User: My target is a SUKH-4 immunity protein from a Microbacteriaceae toxin-antitoxin system, and my binder is a 63-residue miniprotein.

Target: MSVNSLELTARTMLFTRPIAGLDDFVEHPDDALVDVVEQPERAAAVWRERRAALPGWSDGALLLGYNARPLIDLTMWDAVWPLWSYLITVVEEYLDNGRGECSFPHQAVDVALFDRGGETFILIGDRQLDVHRDSFIDQLLAAAHDFFEWVAECTDDDPSEELTQIADLQQRRSAE

Starting binder: MRRLSREERKVLRAIEKIFQREFRERYGMPPNQASEADYLEFRREFAERYGEELAERYFRRLR

What is the site like?

Advisor: It spans a target loop, F104 to A108, and a target helix bearing W81, Y86, E92 and E93. Around these lie the target's W77, L54, basic R50 and R51, and acidic E161 and E162. All structures and outcomes here are computed estimates, not measurements. Residues are the binder's unless marked as the target's.

User: The first round tries the replacement P31E, at a loop proline resting against target H106. Does it weaken predicted binding?

Advisor: Yes, greatly. E31 gains a backbone hydrogen bond with target H106, but the binder shifts, and Y39 loses its own bond to that histidine. Proline's rigidity probably helps position the loop.

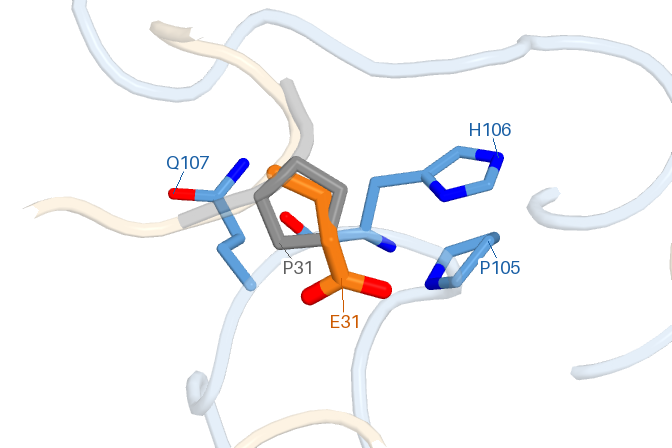
P31E beside target P105, H106 and Q107, with the old side chain gray, the new one orange and target residues blue. Here and below, any dashes link polar atoms that lie close in one sampled model; the text counts only contacts that most of the models share.

User: M1 touches target E161, while Q20, in helix 1, hydrogen-bonds to the backbone of target F104 and P105. Is M1K with Q20A predicted to be better, worse or equivalent?

Advisor: Far worse, with no reliable placement on the target. Alanine cannot make glutamine's side-chain bonds, a plausible cause, though M1K may contribute.

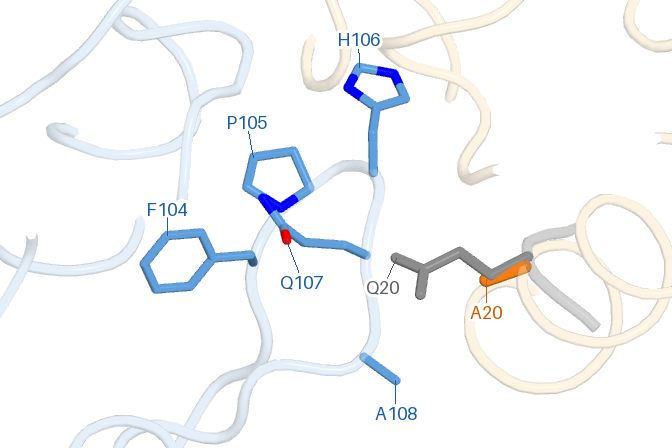
Q20A laid onto the earlier pose, with target F104 to A108.

User: K10, in helix 1, has no lasting target contact. Which way does K10E move predicted binding?

Advisor: Upward, so K10E enters the running best. The glutamate has no steady partner either, and the contacts leave the gain unexplained.

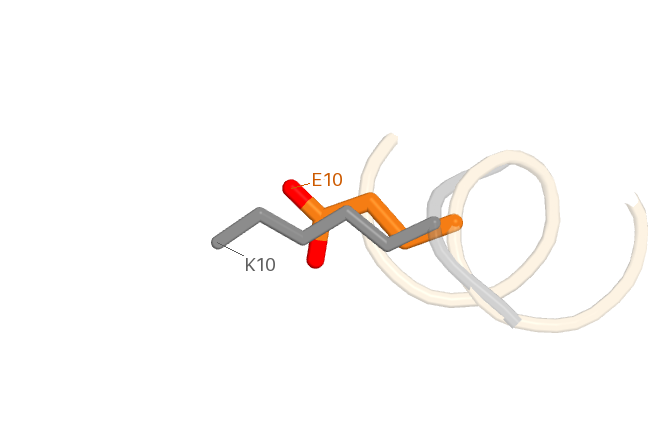
K10E, with no target residue near enough to draw.

User: Next come P30L and R63M. P30 lies against target Q107, and R63 contacts target R51 and W81 and forms salt bridges with target E161 and E162. Is the pair predicted to strengthen or weaken binding?

Advisor: To weaken it sharply, leaving no trustworthy pose. Methionine cannot pair with those acids, which may matter, but its effect is not isolated.

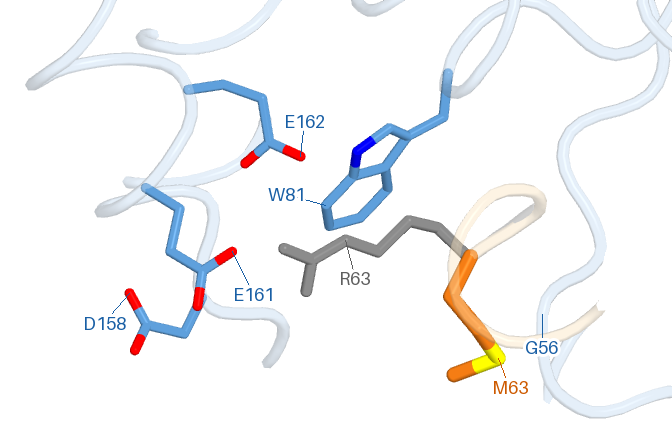
R63M with target G56, W81, D158, E161 and E162.

User: Take R3G, Q33E, L40A and R61M. R3 pairs with target E92 and D168, and the others touch target W77, L54 and Y86, respectively. Is this expected to beat the running best?

Advisor: No, it is predicted to bind much more poorly. G3 and A40 lose contact, E33 stays on target W77, and M61 meets target W81. The binder shifts, and E36 loses its salt bridge to target R50. Removing several supports at once may be responsible.

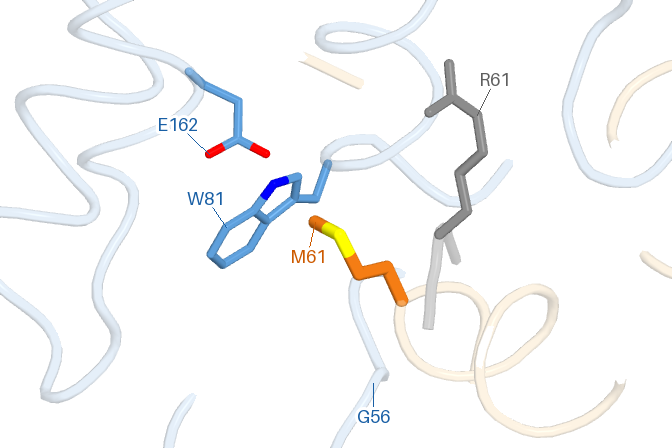
R61M with target G56, W81 and E162, the old binder laid onto the new pose.

User: E16 hydrogen-bonds to target Y86, Q20 and P30 meet the target loop around Q107, and L62 touches target P82 and H106. Does combining E16V, Q20Y, P30Y and L62F weaken predicted binding?

Advisor: Yes, severely, and no dependable complex emerges. Lost hydrogen bonds or crowding by the new aromatic rings could explain it.

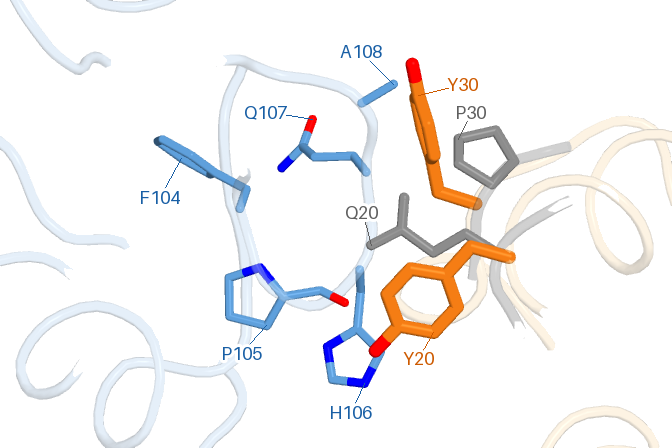
Q20Y and P30Y laid onto the earlier pose, with target F104 to A108.

User: This round combines I15A, E16R, F19Y and E56A. Of these positions, only E16 has a steady partner, target Y86. Better, worse or equivalent?

Advisor: Much worse in the prediction. R16 only grazes target Y86 and S103, the binder moves, and R3 and R13 lose salt bridges to target E92 and E93. The charge reversal is a suspect, though the other replacements might disturb the binder's fold.

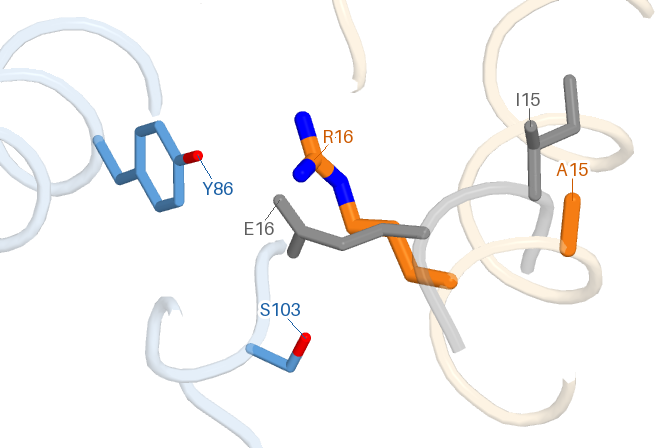
E16R and I15A with target Y86 and S103, the old binder laid onto the new pose.

User: P30 and P31 touch target Q107 and H106, E36 pairs with target R50, and R43 has no steady partner. Where do P30T, P31H, E36H and R43M take predicted binding?

Advisor: Steeply downward. In a shifted pose, T30 loses contact, H31 bonds to the backbone of target W77 and H106, H36 reaches target F15, P18 and I19, and M43 meets target H106. These gains apparently cannot offset losses such as Q20's bond to target F104.

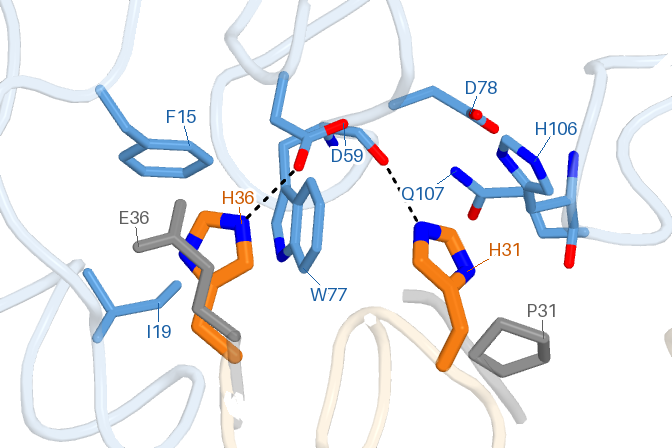
E36H and P31H with target F15, I19, W77 and H106, the old binder laid onto the new pose.

User: Now R13K, P30W, Q33A and R61A. R13 bonds to target E93 and the backbone of target E101, while the others touch target Q107, W77 and Y86, respectively. Is binding predicted to strengthen or weaken?

Advisor: To strengthen, and all four join the running best. K13 keeps both of arginine's interactions, W30 covers target Q107 and A108, and the alanines make little or no contact. Tryptophan's broad ring may help, but no single replacement can take the credit.

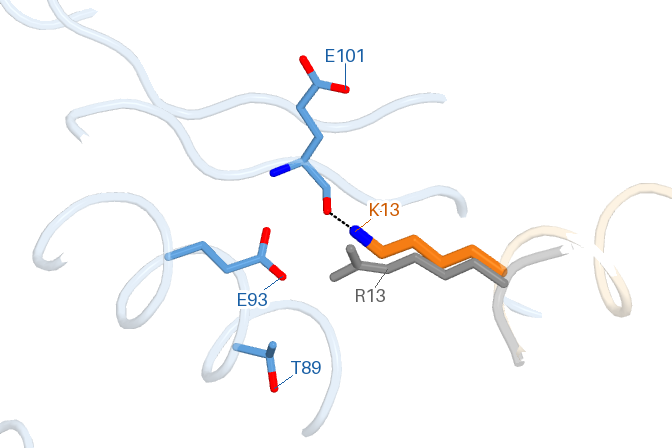
R13K with target T89, E93 and E101.

User: R3 pairs with target E92 and D168, and R43 just brushes target L54. Is R3L with R43M expected to outdo the running best?

Advisor: No, it is a poorer binder in the prediction. L3 rests on target E161 without salt bridges, and M43 has no lasting contact. Giving up positive charge beside an acidic surface is a plausible cost.

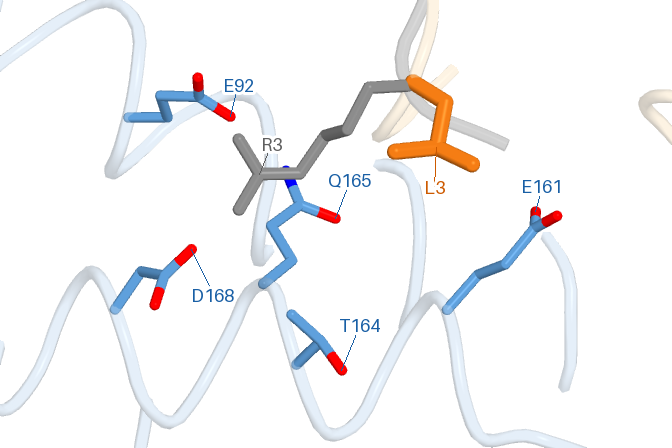
R3L with target E92, E161, T164, Q165 and D168.

User: R9, in helix 1, currently lies against target T89. Does R9E weaken predicted binding?

Advisor: Yes, drastically, and the binder cannot be placed with confidence. Target E92 and E93 are nearby, so glutamate probably meets repulsion where arginine is attracted.

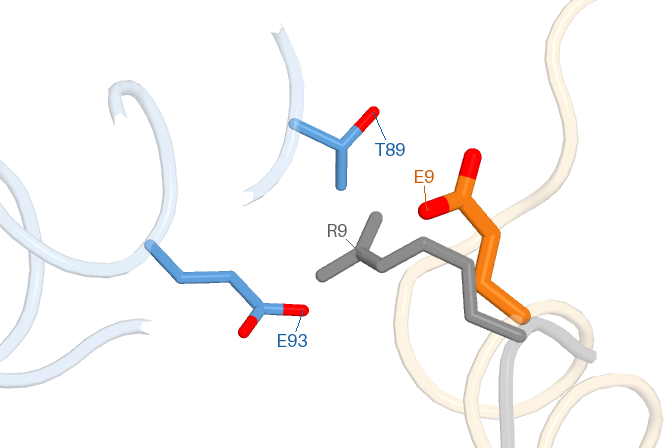
R9E with target T89 and E93.

User: Loop residue N32 hydrogen-bonds with target W77 and H106, and L62 sits against target P82. Is N32H with L62E better, worse or equivalent?

Advisor: Far worse by prediction, with no credible pose. Histidine may not fit asparagine's bonding network, and glutamate puts charge at a nonpolar contact. Either could be responsible.

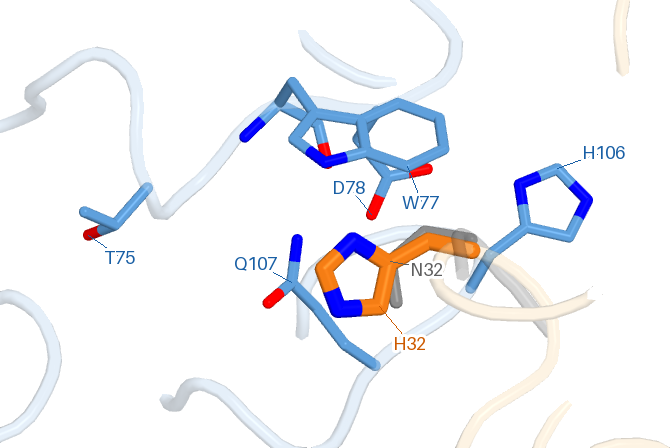
N32H with target T75, W77, D78, H106 and Q107.

User: R2 skims target E161, and R9 touches target T89. Which way does predicted binding go with R2F and R9D?

Advisor: Far downward. F2 lies on target E161, D9 loses contact, and K13 loses its bond to target E101. This fits an acid being unwelcome at position 9, although R2F may play a part.

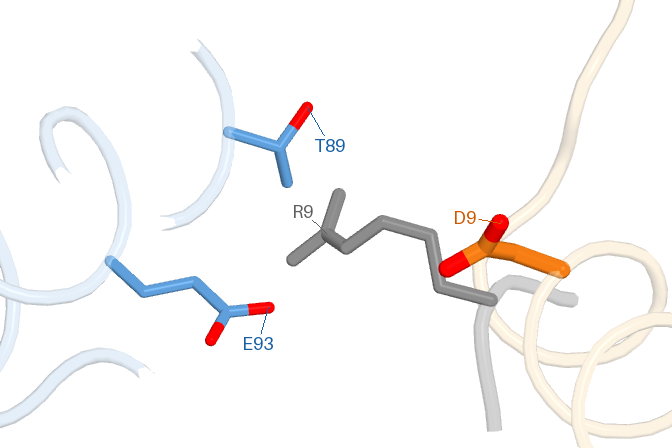
R9D with target T89 and E93.

User: R2A shortens that same arginine at the edge of target E161. Is it predicted to strengthen or weaken binding?

Advisor: Neither; predicted binding stays about level, and the running best stands. Alanine also just grazes target E161, suggesting that the arginine contributes little.

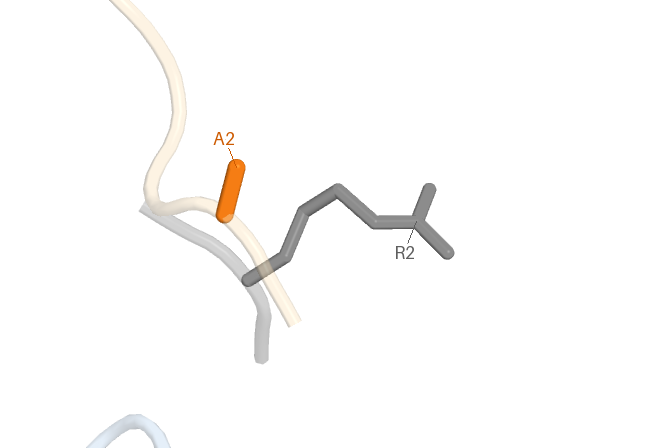
R2A, the old binder laid onto the new pose, with no target residue near enough to draw.

User: Consider E16D, P31N, Y39F and Y58F. E16 bonds to target Y86, P31 and Y39 engage target H106, and Y58 brushes target P105. Is this expected to beat the running best?

Advisor: No, predicted binding is far poorer, with no reliable pose. Aspartate shortens the reach at position 16, asparagine likely loosens the loop, and F39 lacks tyrosine's hydrogen-bonding hydroxyl, but their effects cannot be separated.

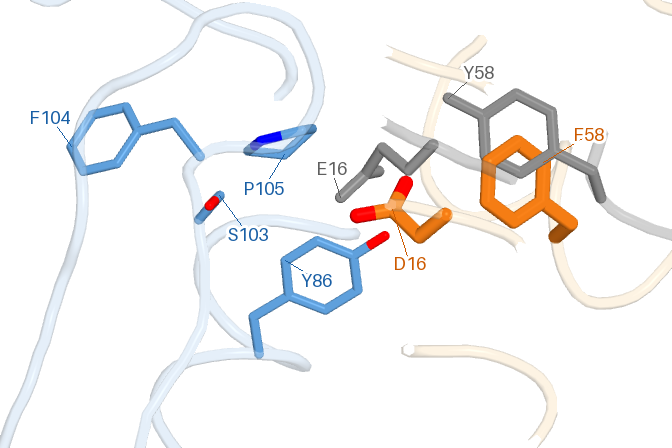
E16D and Y58F with target Y86, S103, F104 and P105.

User: Q20 bonds to the backbone of target F104 and P105. Does Q20E alone weaken predicted binding?

Advisor: Yes, greatly, leaving no convincing complex. Glutamate has nearly glutamine's shape, but it is charged and cannot donate hydrogen bonds to backbone carbonyls. A need for the amide would also fit the rounds containing Q20A and Q20Y.

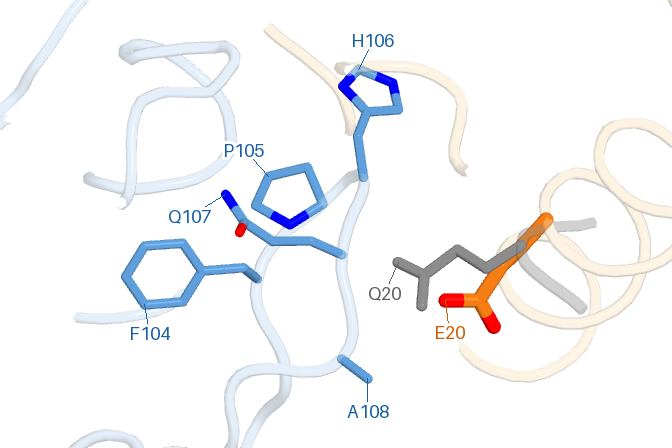
Q20E with target F104 to A108.

User: In the running best, E36 of helix 2 only skims target L54. Is E36K better, worse or equivalent?

Advisor: Equivalent in the prediction, so it is not kept. K36 lies against target L54 and forms a salt bridge with target D59. This position seems to tolerate either charge, and an added salt bridge need not bring a gain.

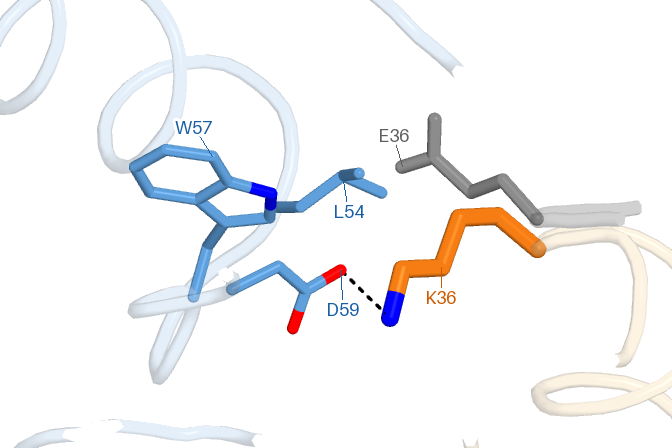
E36K with target L54, W57 and D59.

User: E36 and R43 both lightly touch target L54. In which direction do E36W and R43L move predicted binding?

Advisor: Sharply downward. W36 meets target L54 and W57 and bonds to target D59, while L43 has no steady partner. Elsewhere, E16, L62 and R63 lose contacts with target P105, P82 and R51, respectively, so the local gain may come at the wider interface's expense.

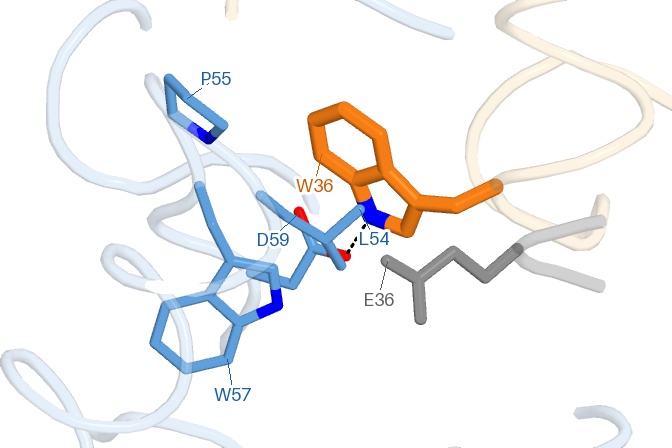
E36W with target L54, P55, W57 and D59.

User: This round pairs R2A with L12H. R2 grazes target E161, and L12, in helix 1, has no lasting contact. Is binding predicted to strengthen or weaken?

Advisor: To strengthen, and both enter the running best. H12 rests against target Y86 and hydrogen-bonds to it, A2 and R3 settle on target E161, and M1 gains contacts with target S85 and Y86. Since R2A alone changes little, L12H probably drives the gain, perhaps because its ring offers both packing and a polar partner for tyrosine.

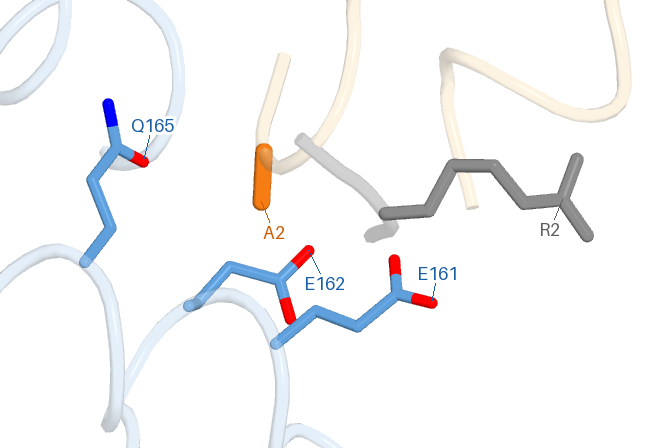
R2A with target E161, E162 and Q165, the old binder laid onto the new pose.

User: Which design is best overall?

Advisor: That last one, carrying R2A, K10E, L12H, R13K, P30W, Q33A and R61A. It is predicted to bind far better than the start, with a confidently modelled interface.

Final binder: MARLSREEREVHKAIEKIFQREFRERYGMWPNAASEADYLEFRREFAERYGEELAERYFRALR

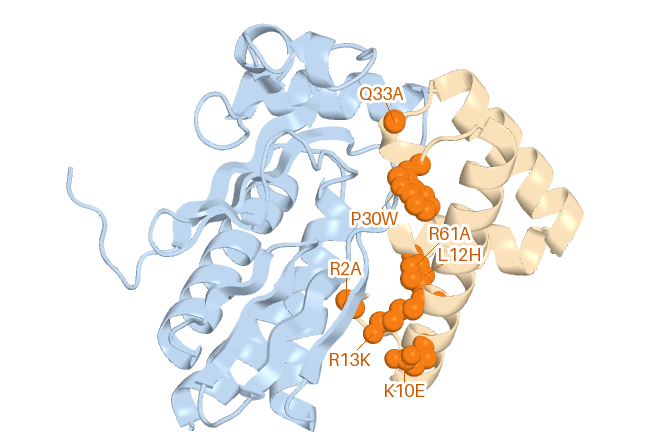
The final complex, with the target pale blue, the binder pale orange and side chains that differ from the start as orange spheres.

User: What does this target want from a binder?

Advisor: The predictions favor a close fit to the target loop from F104 to A108: an amide at binder position 20 for its backbone, and a rigid proline at 31 against target H106. W30, N32 and Y39 add packing and hydrogen bonds there, though the evidence for them comes from combined replacements.

Along the target helix, they favor hydrogen-bonding H12 and E16 around target Y86, and positive side chains at 9 and 13 facing target E92 and E93. At the binder's ends, R3 and R63 pair with the acidic patch at target E161, and nonpolar L62 covers target P82.

Position 2 accepts alanine, and 36 accepts either charge. The predictions argue against acids at 9, 20 and 31, and against adding contacts at the rim that displace established ones.